Scientist: The target is an AraC-type helix-turn-helix domain protein.

Target sequence: MVDIYIKDVSGNIIFREKMELSKVSELLLLVKKFTIPSSSLSGAGWTEKETDTFTAIAEMIGNELSRNFSIQELANHAGMNRTKLQAGFKQVYKKTINSFTHDLKMERAKVLLTAAQGIGLKEIAGMLGYRYTNHFSAAFKKKFGISPSTFKNNNYRN

Starting minibinder: MSEKDKKILREKLPPFYKMLEETKKKAKKEGIKRMELFIRAKDEKIDVEESMPITLYQIEANPEFVVLRTMRLLEKFEKEIKEKQ

Modelled complex:
């Protein structure tokens, strides 16, 4: 019996399933037959270490959203040139690094807007690395269909 | 990856797509963005465990990539099991 399970960062189990080892072998044979050579599949041309590097870059971005990392800074951190980093990141995340960063900023904005009162739009924009509050507001509205002010008012009492 | 290839993967690997869908739903509900996938076999003779990090964003944006990485992790795991038997 093989246990397949997923944990969060605190160690809590989110998903768990059991599978016979014979079933694992059957599925591995099926995938090999389907994917020879496996380089034609999404992520197939990247080593495990390279894939882990793309995950680490995504984590770094998410932990420091107020910083506007250049692609060159991220490439240096990854030990790759810009072209390789962008191609690999996009293959794994289906988005450019800039689009990925934008999406994370917008989701974090929703959390900040629903927090307790006392956090203004200018402060939120600054926390997300926007120099100008109107640029933040425009990006938020484009993403979610309503302005940050409207979103905050609708969720003020929550 | 072609749409034909995606369809074949879903037909042949339903348990892994079910795993990702359930994980996605719970992770979104609980605000979990970073996770780790484990594969383990333990009995009297063996204790083998392999793991890899995954993110909610990867599951949402490219479930096929996560499934294929899981299959590669299973391949490494199976080789390790065979070496200890």
């Amino acid at each position: 019996m093989v246990d397949i399970y997923i944990k969060d960062v605190s160690g809590n189990i989110i998903f768990r399933e059991k599978m016979e080892l014979s079933k694992v072998s059957e599925l591995l044979l099926l995938v090999k037959k389907f994917t020879i050579p496996s380089s034609s599949l999404s992520g197939a041309g990247w080593t495990e270490k390279e894939t882990d590097t793309f995950t680490a870059i995504a984590e770094m971005i998410g932990n420091e959203l107020s910083r506007n990392f250049s692609i060159q800074e991220l490439a240096n951190h990854a030990g790759m040139n810009r072209t390789k980093l962008q191609a690999g990141f996009k293959q794994v995340y289906k988005k450019t690094i800039n689009s990925f960063t934008h999406d994370l900023k917008m989701e974090r904005a929703k959390v900040l807007l629903t927090a307790a009162q006392g956090i203004g739009l200018k402060e939120i924009a600054g926390m997300l690395g926007y120099r100008y509050t109107n640029h933040f507001s425009a990006a938020f509205k484009k993403k979610f269909g309503i302005s940050p002010s409207t979103f905050k008012n609708n969720n003020y009492r929550n | 990856m072609s749409e034909k290839d995606k369809k074949i993967l879903r037909e042949k690997l339903p348990p892994f797509y079910k795993m990702l869908e359930e994980t996605k739903k719970k992770a979104k509900k609980e605000g979990i963005k970073r996770m780790e996938l484990f594969i383990r076999a333990k009995d009297e003779k063996i204790d083998v465990e392999e793991s890899m990090p995954i993110t909610l964003y990867q599951i949402e944006a490219n479930p096929e990539f996560v499934v294929l990485r899981t299959m590669r992790l299973l391949e490494k795991f199976e080789k390790e099991i065979k070496e200890k038997q």

Colleague: All structures and outcomes here are computed, so each verdict comes from a predicted interface rather than a measurement.

Scientist: What does E22->F/I54->Y do to the binder?

Colleague: It scores level with the start, which remains the working design. In helix 2, F22 lies against target F15, as the glutamate does. In strand 2, I54 touches target I6, whereas Y54 finds no steady partner. Neither new ring extends the interface.

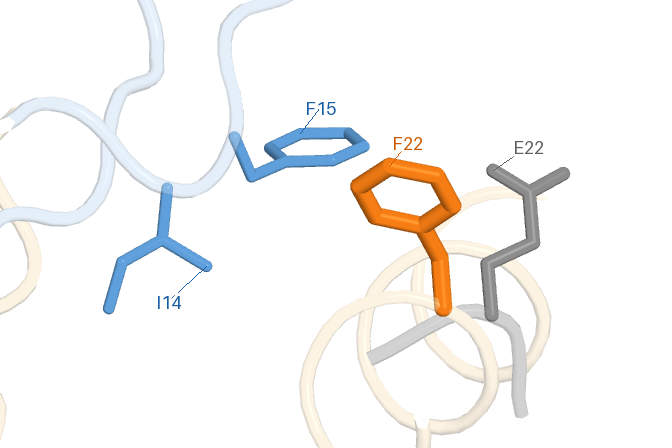
E22->F is shown near target I14 and F15, with the old side chain gray, the new one orange and target residues blue. The close-ups each come from a single predicted structure, whose polar contacts are dashed; the text counts only contacts that most of the models share.

Scientist: How about K12->L/A41->Y?

Colleague: That scores above the start and becomes the working design. In helix 1, K12 rests on target L30, while L12 only grazes target L27 and L30. In strand 1, Y41 packs against target M1, which alanine hardly reaches. Removing a charge beside leucines and covering a methionine could both help, but the pair doesn't separate them.

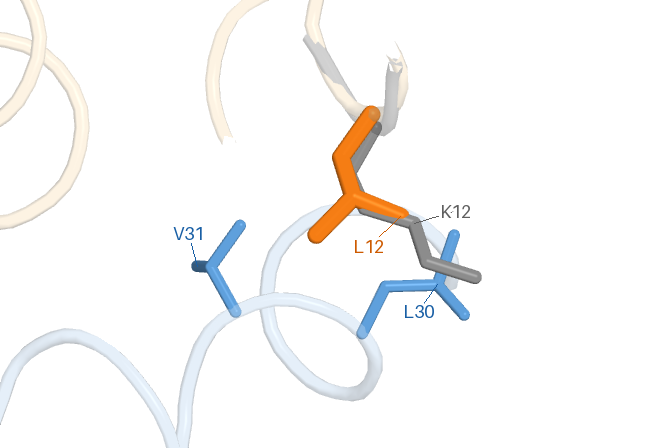
K12->L is shown with target L30 and V31.

Scientist: What happens with K33->R/R34->F?

Colleague: It is expected to hurt, so it is dropped. Loop residue K33 has no steady contact, while R33 hydrogen-bonds to the backbone of target G62 but sits near target R108. In strand 1, F34 keeps the contact with target E59 and adds A58. Repulsion between the arginines, or losing a positive charge beside E59, may outweigh the gains.

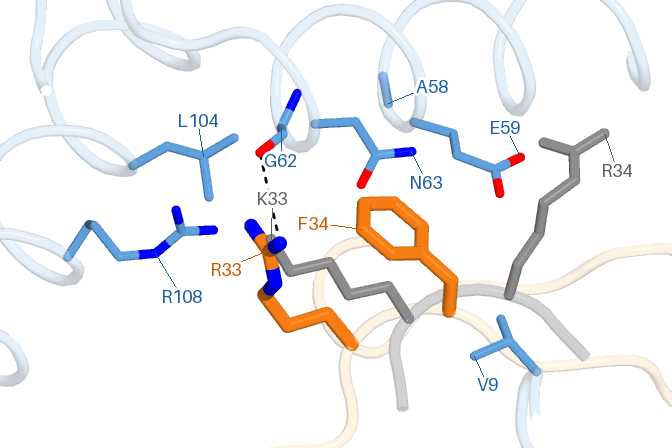
K33->R/R34->F is shown with target V9, A58, E59, G62, N63, L104 and R108.

Scientist: And I8->V/Y57->I?

Colleague: The pair is predicted to be tolerated, without a gain, and isn't kept. V8 in helix 1 still reaches target F34. In helix 3, Y57 lies against target Y93, F100 and L104, while I57 retains only F100. The tyrosine's full reach seems dispensable here.

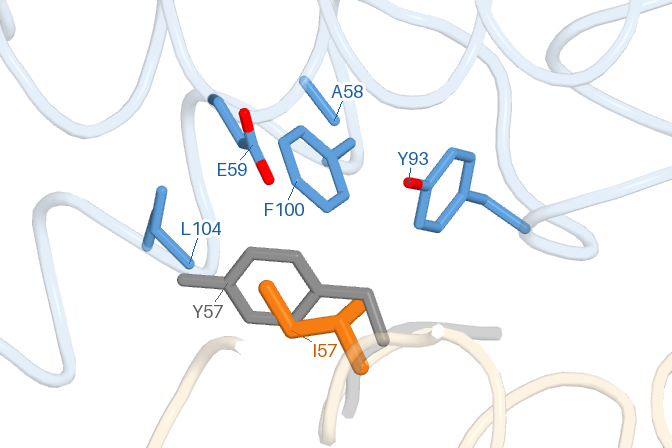
Y57->I is shown with target A58, E59, Y93, F100 and L104.

Scientist: What about E75->I, in helix 4?

Colleague: It scores about the same, so E75 stays. The glutamate only brushes target L28, whereas isoleucine packs against it, as binder L74 now does too. Nonpolar side chains suit a leucine, but this extra packing brings no predicted benefit.

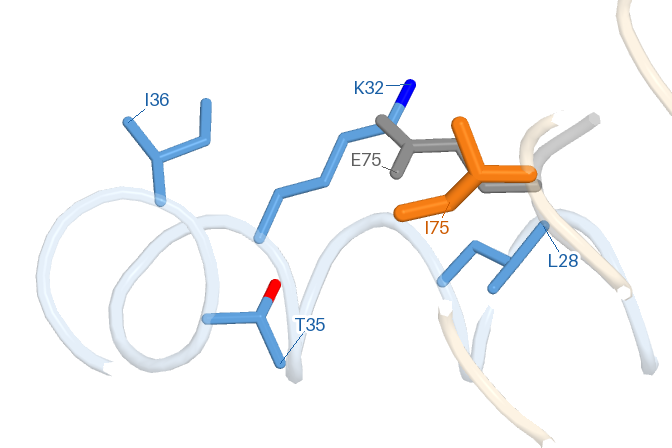
E75->I is shown with target L28, K32, T35 and I36.

Scientist: How does the charge reversal K6->E fare?

Colleague: It is predicted to be advantageous and joins the working design. K6, in helix 1, has no stable partner, while E6 forms a salt bridge with target K94. Offering that lysine an opposite charge is the likely benefit. Binder Y57 also gains contact with target A58 and G62, and binder N62 with target Y93.

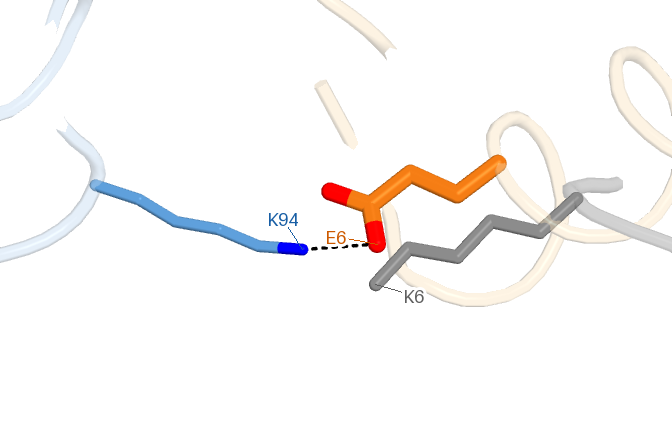
K6->E is shown with target K94.

Scientist: What comes of I39->V/L74->Y?

Colleague: This design scores far below the working design and is discarded. In strand 1, I39 skims target V2 and D3, while V39 packs against I4. In helix 4, Y74 keeps leucine's contacts with target V24 and L28, adds V2 and L21, and hydrogen-bonds to S25. Elsewhere, binder Q58 loses its hydrogen bond to target Y93, and binder L12 leaves target L30. The bulky ring may disturb the wider fit, though either substitution could be responsible.

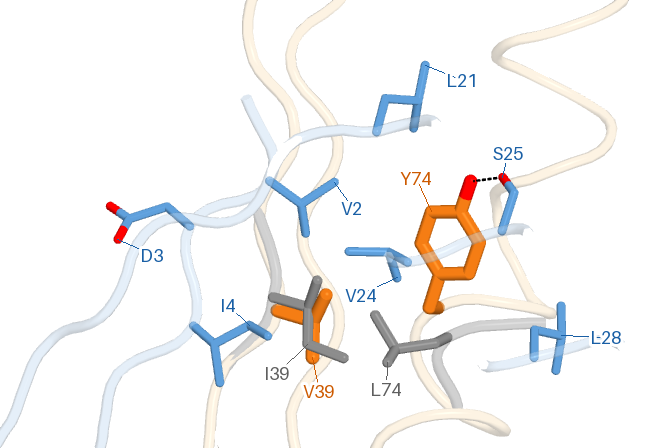
I39->V/L74->Y is shown with target V2, D3, I4, L21, V24, S25 and L28.

Scientist: And P53->K, in strand 2?

Colleague: This substitution is expected to hurt, and the working design is unchanged. Lysine could in principle pair with target D52, but like proline it only grazes it. Binder N62 loses its packing and backbone hydrogen bond with target V92, and binder Y57 leaves target G62. The local contacts don't explain those losses.

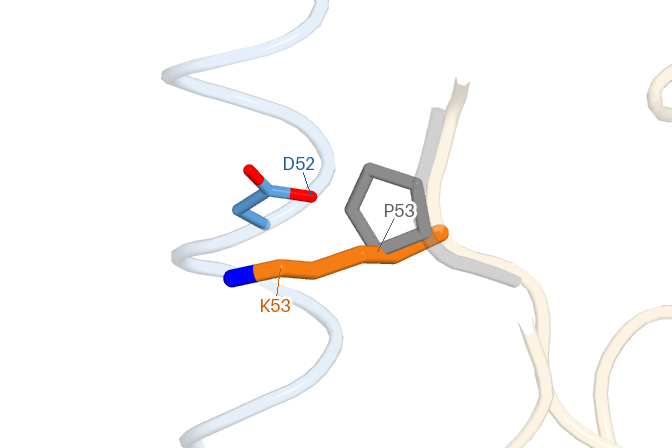
P53->K is shown with target D52.

Scientist: What does M71->I do?

Colleague: It scores below the working design, so M71 stays. From helix 4, methionine reaches target V31 and L41, while isoleucine reaches only V31. The salt bridge from binder E6 to target K94 also disappears. Both side chains are hydrophobic, so methionine's length and flexibility probably matter.

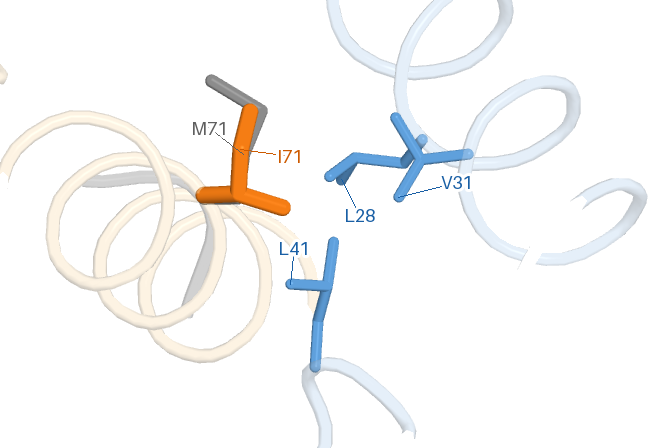
M71->I is shown with target L28, V31 and L41.

Scientist: How about Y57->L/Q58->E, both in helix 3?

Colleague: The pair is predicted to be damaging and is left out. Y57 spreads over target A58, E59, G62, Y93, F100 and L104, but L57 touches only F100. E58 keeps glutamine's packing and its hydrogen bond to target T55, but loses the one to Y93. Binder N62 also lets go of target V92 and Y93. Since isoleucine at 57 is tolerated in an earlier pair, suspicion leans toward E58, although leucine may behave differently.

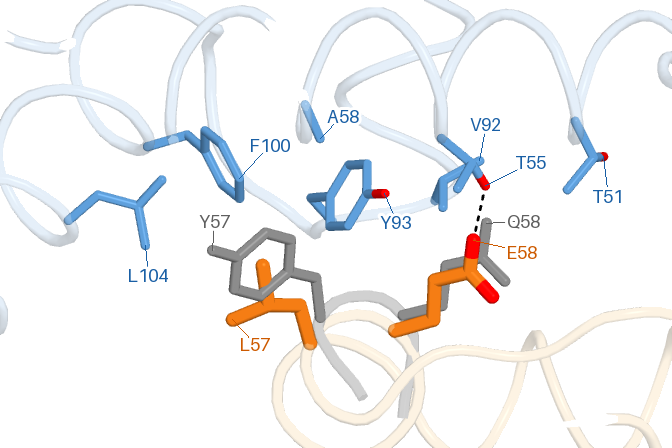
Y57->L/Q58->E is shown with target T51, T55, A58, V92, Y93, F100 and L104.

Scientist: What about F38->H, in strand 1?

Colleague: It is predicted to be neutral, and F38 is retained. Both residues lie against target Y5 and K7 and make a backbone hydrogen bond with Y5. Strand pairing uses main-chain atoms, and a more polar ring apparently serves for the packing.

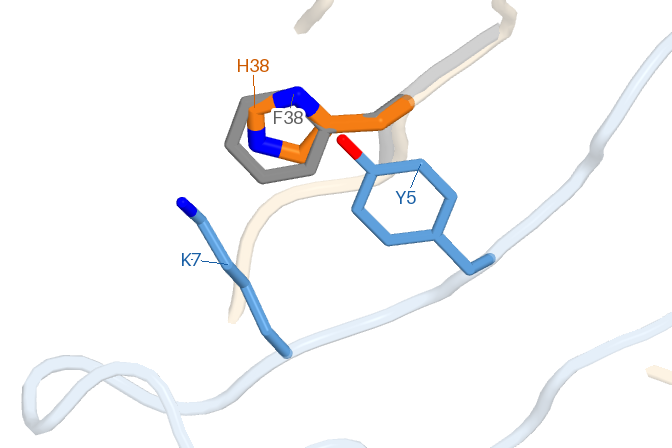
F38->H is shown with target Y5 and K7.

Scientist: What is the effect of R69->I?

Colleague: It is predicted to be severely damaging, so R69 stays. From helix 4, the arginine packs against target W46 and T51 and forms a salt bridge with E48. Isoleucine holds no steady contact, and binder Q58 loses its hydrogen bond to target Y93. The site appears to want a long side chain with a positive tip.

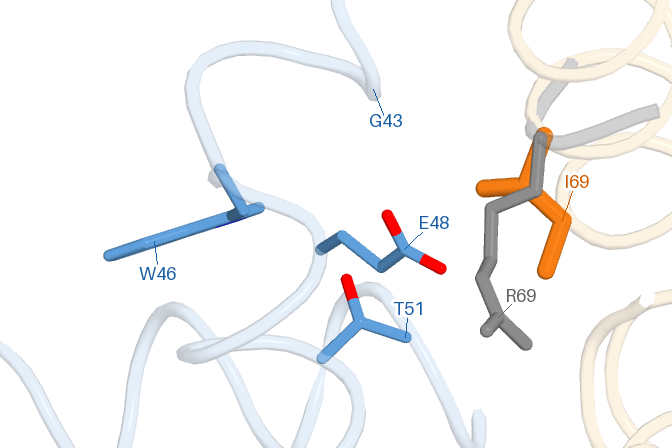
R69->I is shown with target G43, W46, E48 and T51.

Scientist: And F65->M/L74->S, in the same helix?

Colleague: That scores far below the working design and is set aside. F65 sits against target W46, T51 and V92, whereas M65, in a shifted pose, merely brushes target N63. S74 hardly reaches target V24 and L28, where leucine packs. Both substitutions give up nonpolar contact, a plausible cause, but their shares are unknown.

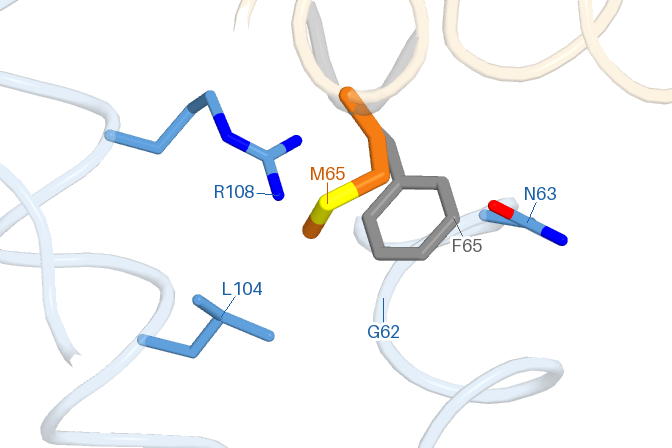
F65->M is shown with target G62, N63, L104 and R108, with the old binder overlaid on the new pose.

Scientist: How does I39->N/R72->E turn out?

Colleague: It is expected to hurt greatly and isn't kept. Beforehand, binder I39 lightly touches target V2 and D3, while R72 in helix 4 packs against target L41 and W46 and hydrogen-bonds to their backbones. The variant can't be placed reliably, so its contacts are unknown. Glutamate cannot donate arginine's hydrogen bonds, and asparagine might unsettle strand 1, so either could contribute.

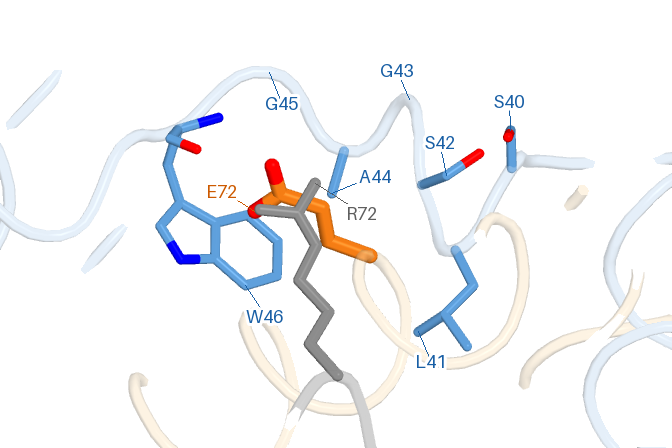
R72->E is shown with target S40, L41, S42, G43, A44, G45 and W46, with the variant overlaid on the earlier pose.

Scientist: What about M19->F/E64->W?

Colleague: The design scores far lower, and neither substitution is adopted. In helix 2, F19 touches target I6 and F15, as methionine does. In helix 4, binder E64 forms a salt bridge with target K94, while W64 lies against target F34 in an altered pose. Binder E6 also loses target K94, and binder F16 leaves target I4 and M19. Lost charge pairing or added bulk at either position could drive the shift.

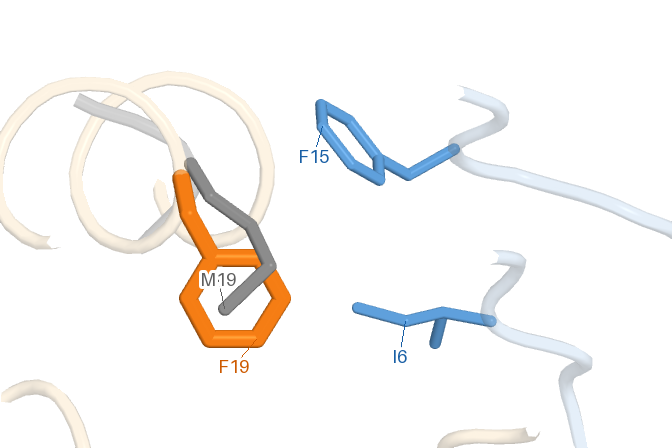
M19->F is shown with target I6 and F15, with the old binder overlaid on the new pose.

Scientist: And P53->K/A61->L?

Colleague: Together they are expected to help, and this becomes the working design. K53, like proline, only skims target D52. In helix 3, A61 touches target Y93, while L61 reaches K95 and F100 as well. Because P53->K alone scores lower on the same background, the gain points to L61, probably through better filling of the space beside those aromatic rings.

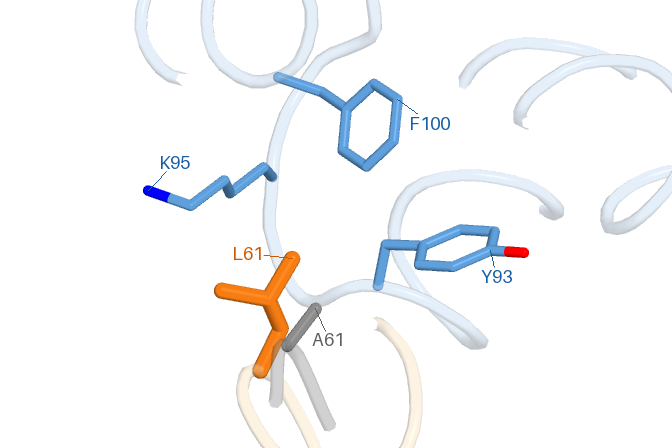
A61->L is shown with target Y93, K95 and F100.

Scientist: What does D5->I/N62->H do?

Colleague: It is predicted to be very damaging and is dropped. In helix 1, D5 grazes target T35, while I5 has no steady partner. Loop residue N62 hydrogen-bonds to the backbone of target Q91 and rests against K94, and H62 does neither. The salt bridge from binder E6 to target K94 goes too. Losing the compact amide is a plausible cause, though its effect isn't isolated.

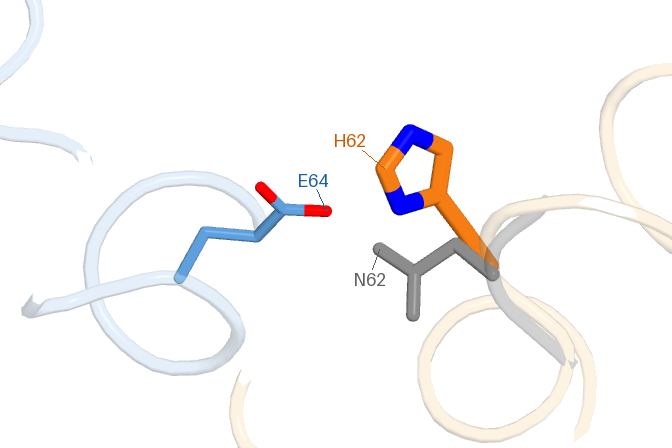
N62->H is shown with target E64, with the old binder overlaid on the new pose.

Scientist: Which design is best overall?

Colleague: The one carrying K6->E/K12->L/A41->Y/P53->K/A61->L. It scores far above the start, and its interface is predicted with confidence.

Final sequence: MSEKDEKILRELLPPFYKMLEETKKKAKKEGIKRMELFIRYKDEKIDVEESMKITLYQIELNPEFVVLRTMRLLEKFEKEIKEKQ

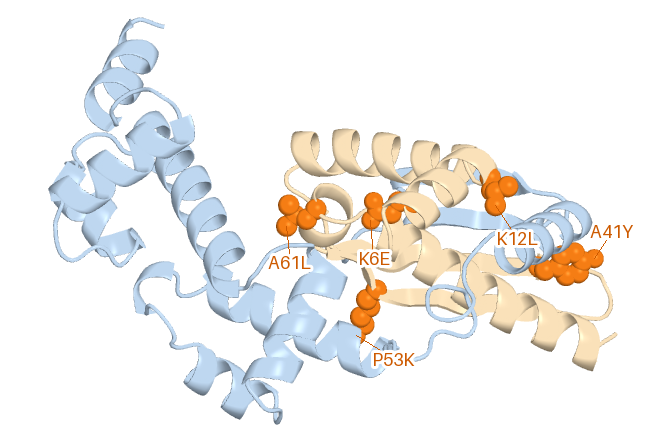
The whole final complex is shown with the target pale blue, the binder pale orange and side chains that differ from the start as orange spheres.

Scientist: So what does this target want from a binder?

Colleague: The predictions favor a strand paired with the target's own, flanked by helices that cover nonpolar patches. Binder E36, F38 and R40 pair through their backbones with target K7, Y5 and D3. Hydrophobic binder residues F16, M19, M35 and L37 pack around target I4 and I6.

The clearest preferences on the binder are an acid at 6 facing target K94, leucine at 61 against target Y93 and F100, a long positive side chain at 69 by target W46 and E48, and flexible methionine at 71 reaching target V31 and L41. Paired substitutions suggest, less firmly, keeping the amides Q58 and N62, acidic E64, aromatic F65, the hydrogen-bond donor R72 and mid-sized, nonpolar L74, along with L12 and Y41.

Binder positions 8, 22, 38, 54, 57 and 75 accept some change without a predicted gain. The predictions argue against short, branched residues at 69 or 71, and for caution with positive charge near target R108. They also disfavor buying local contact at the cost of the wider fit, since a design can touch more at one site and still score far lower.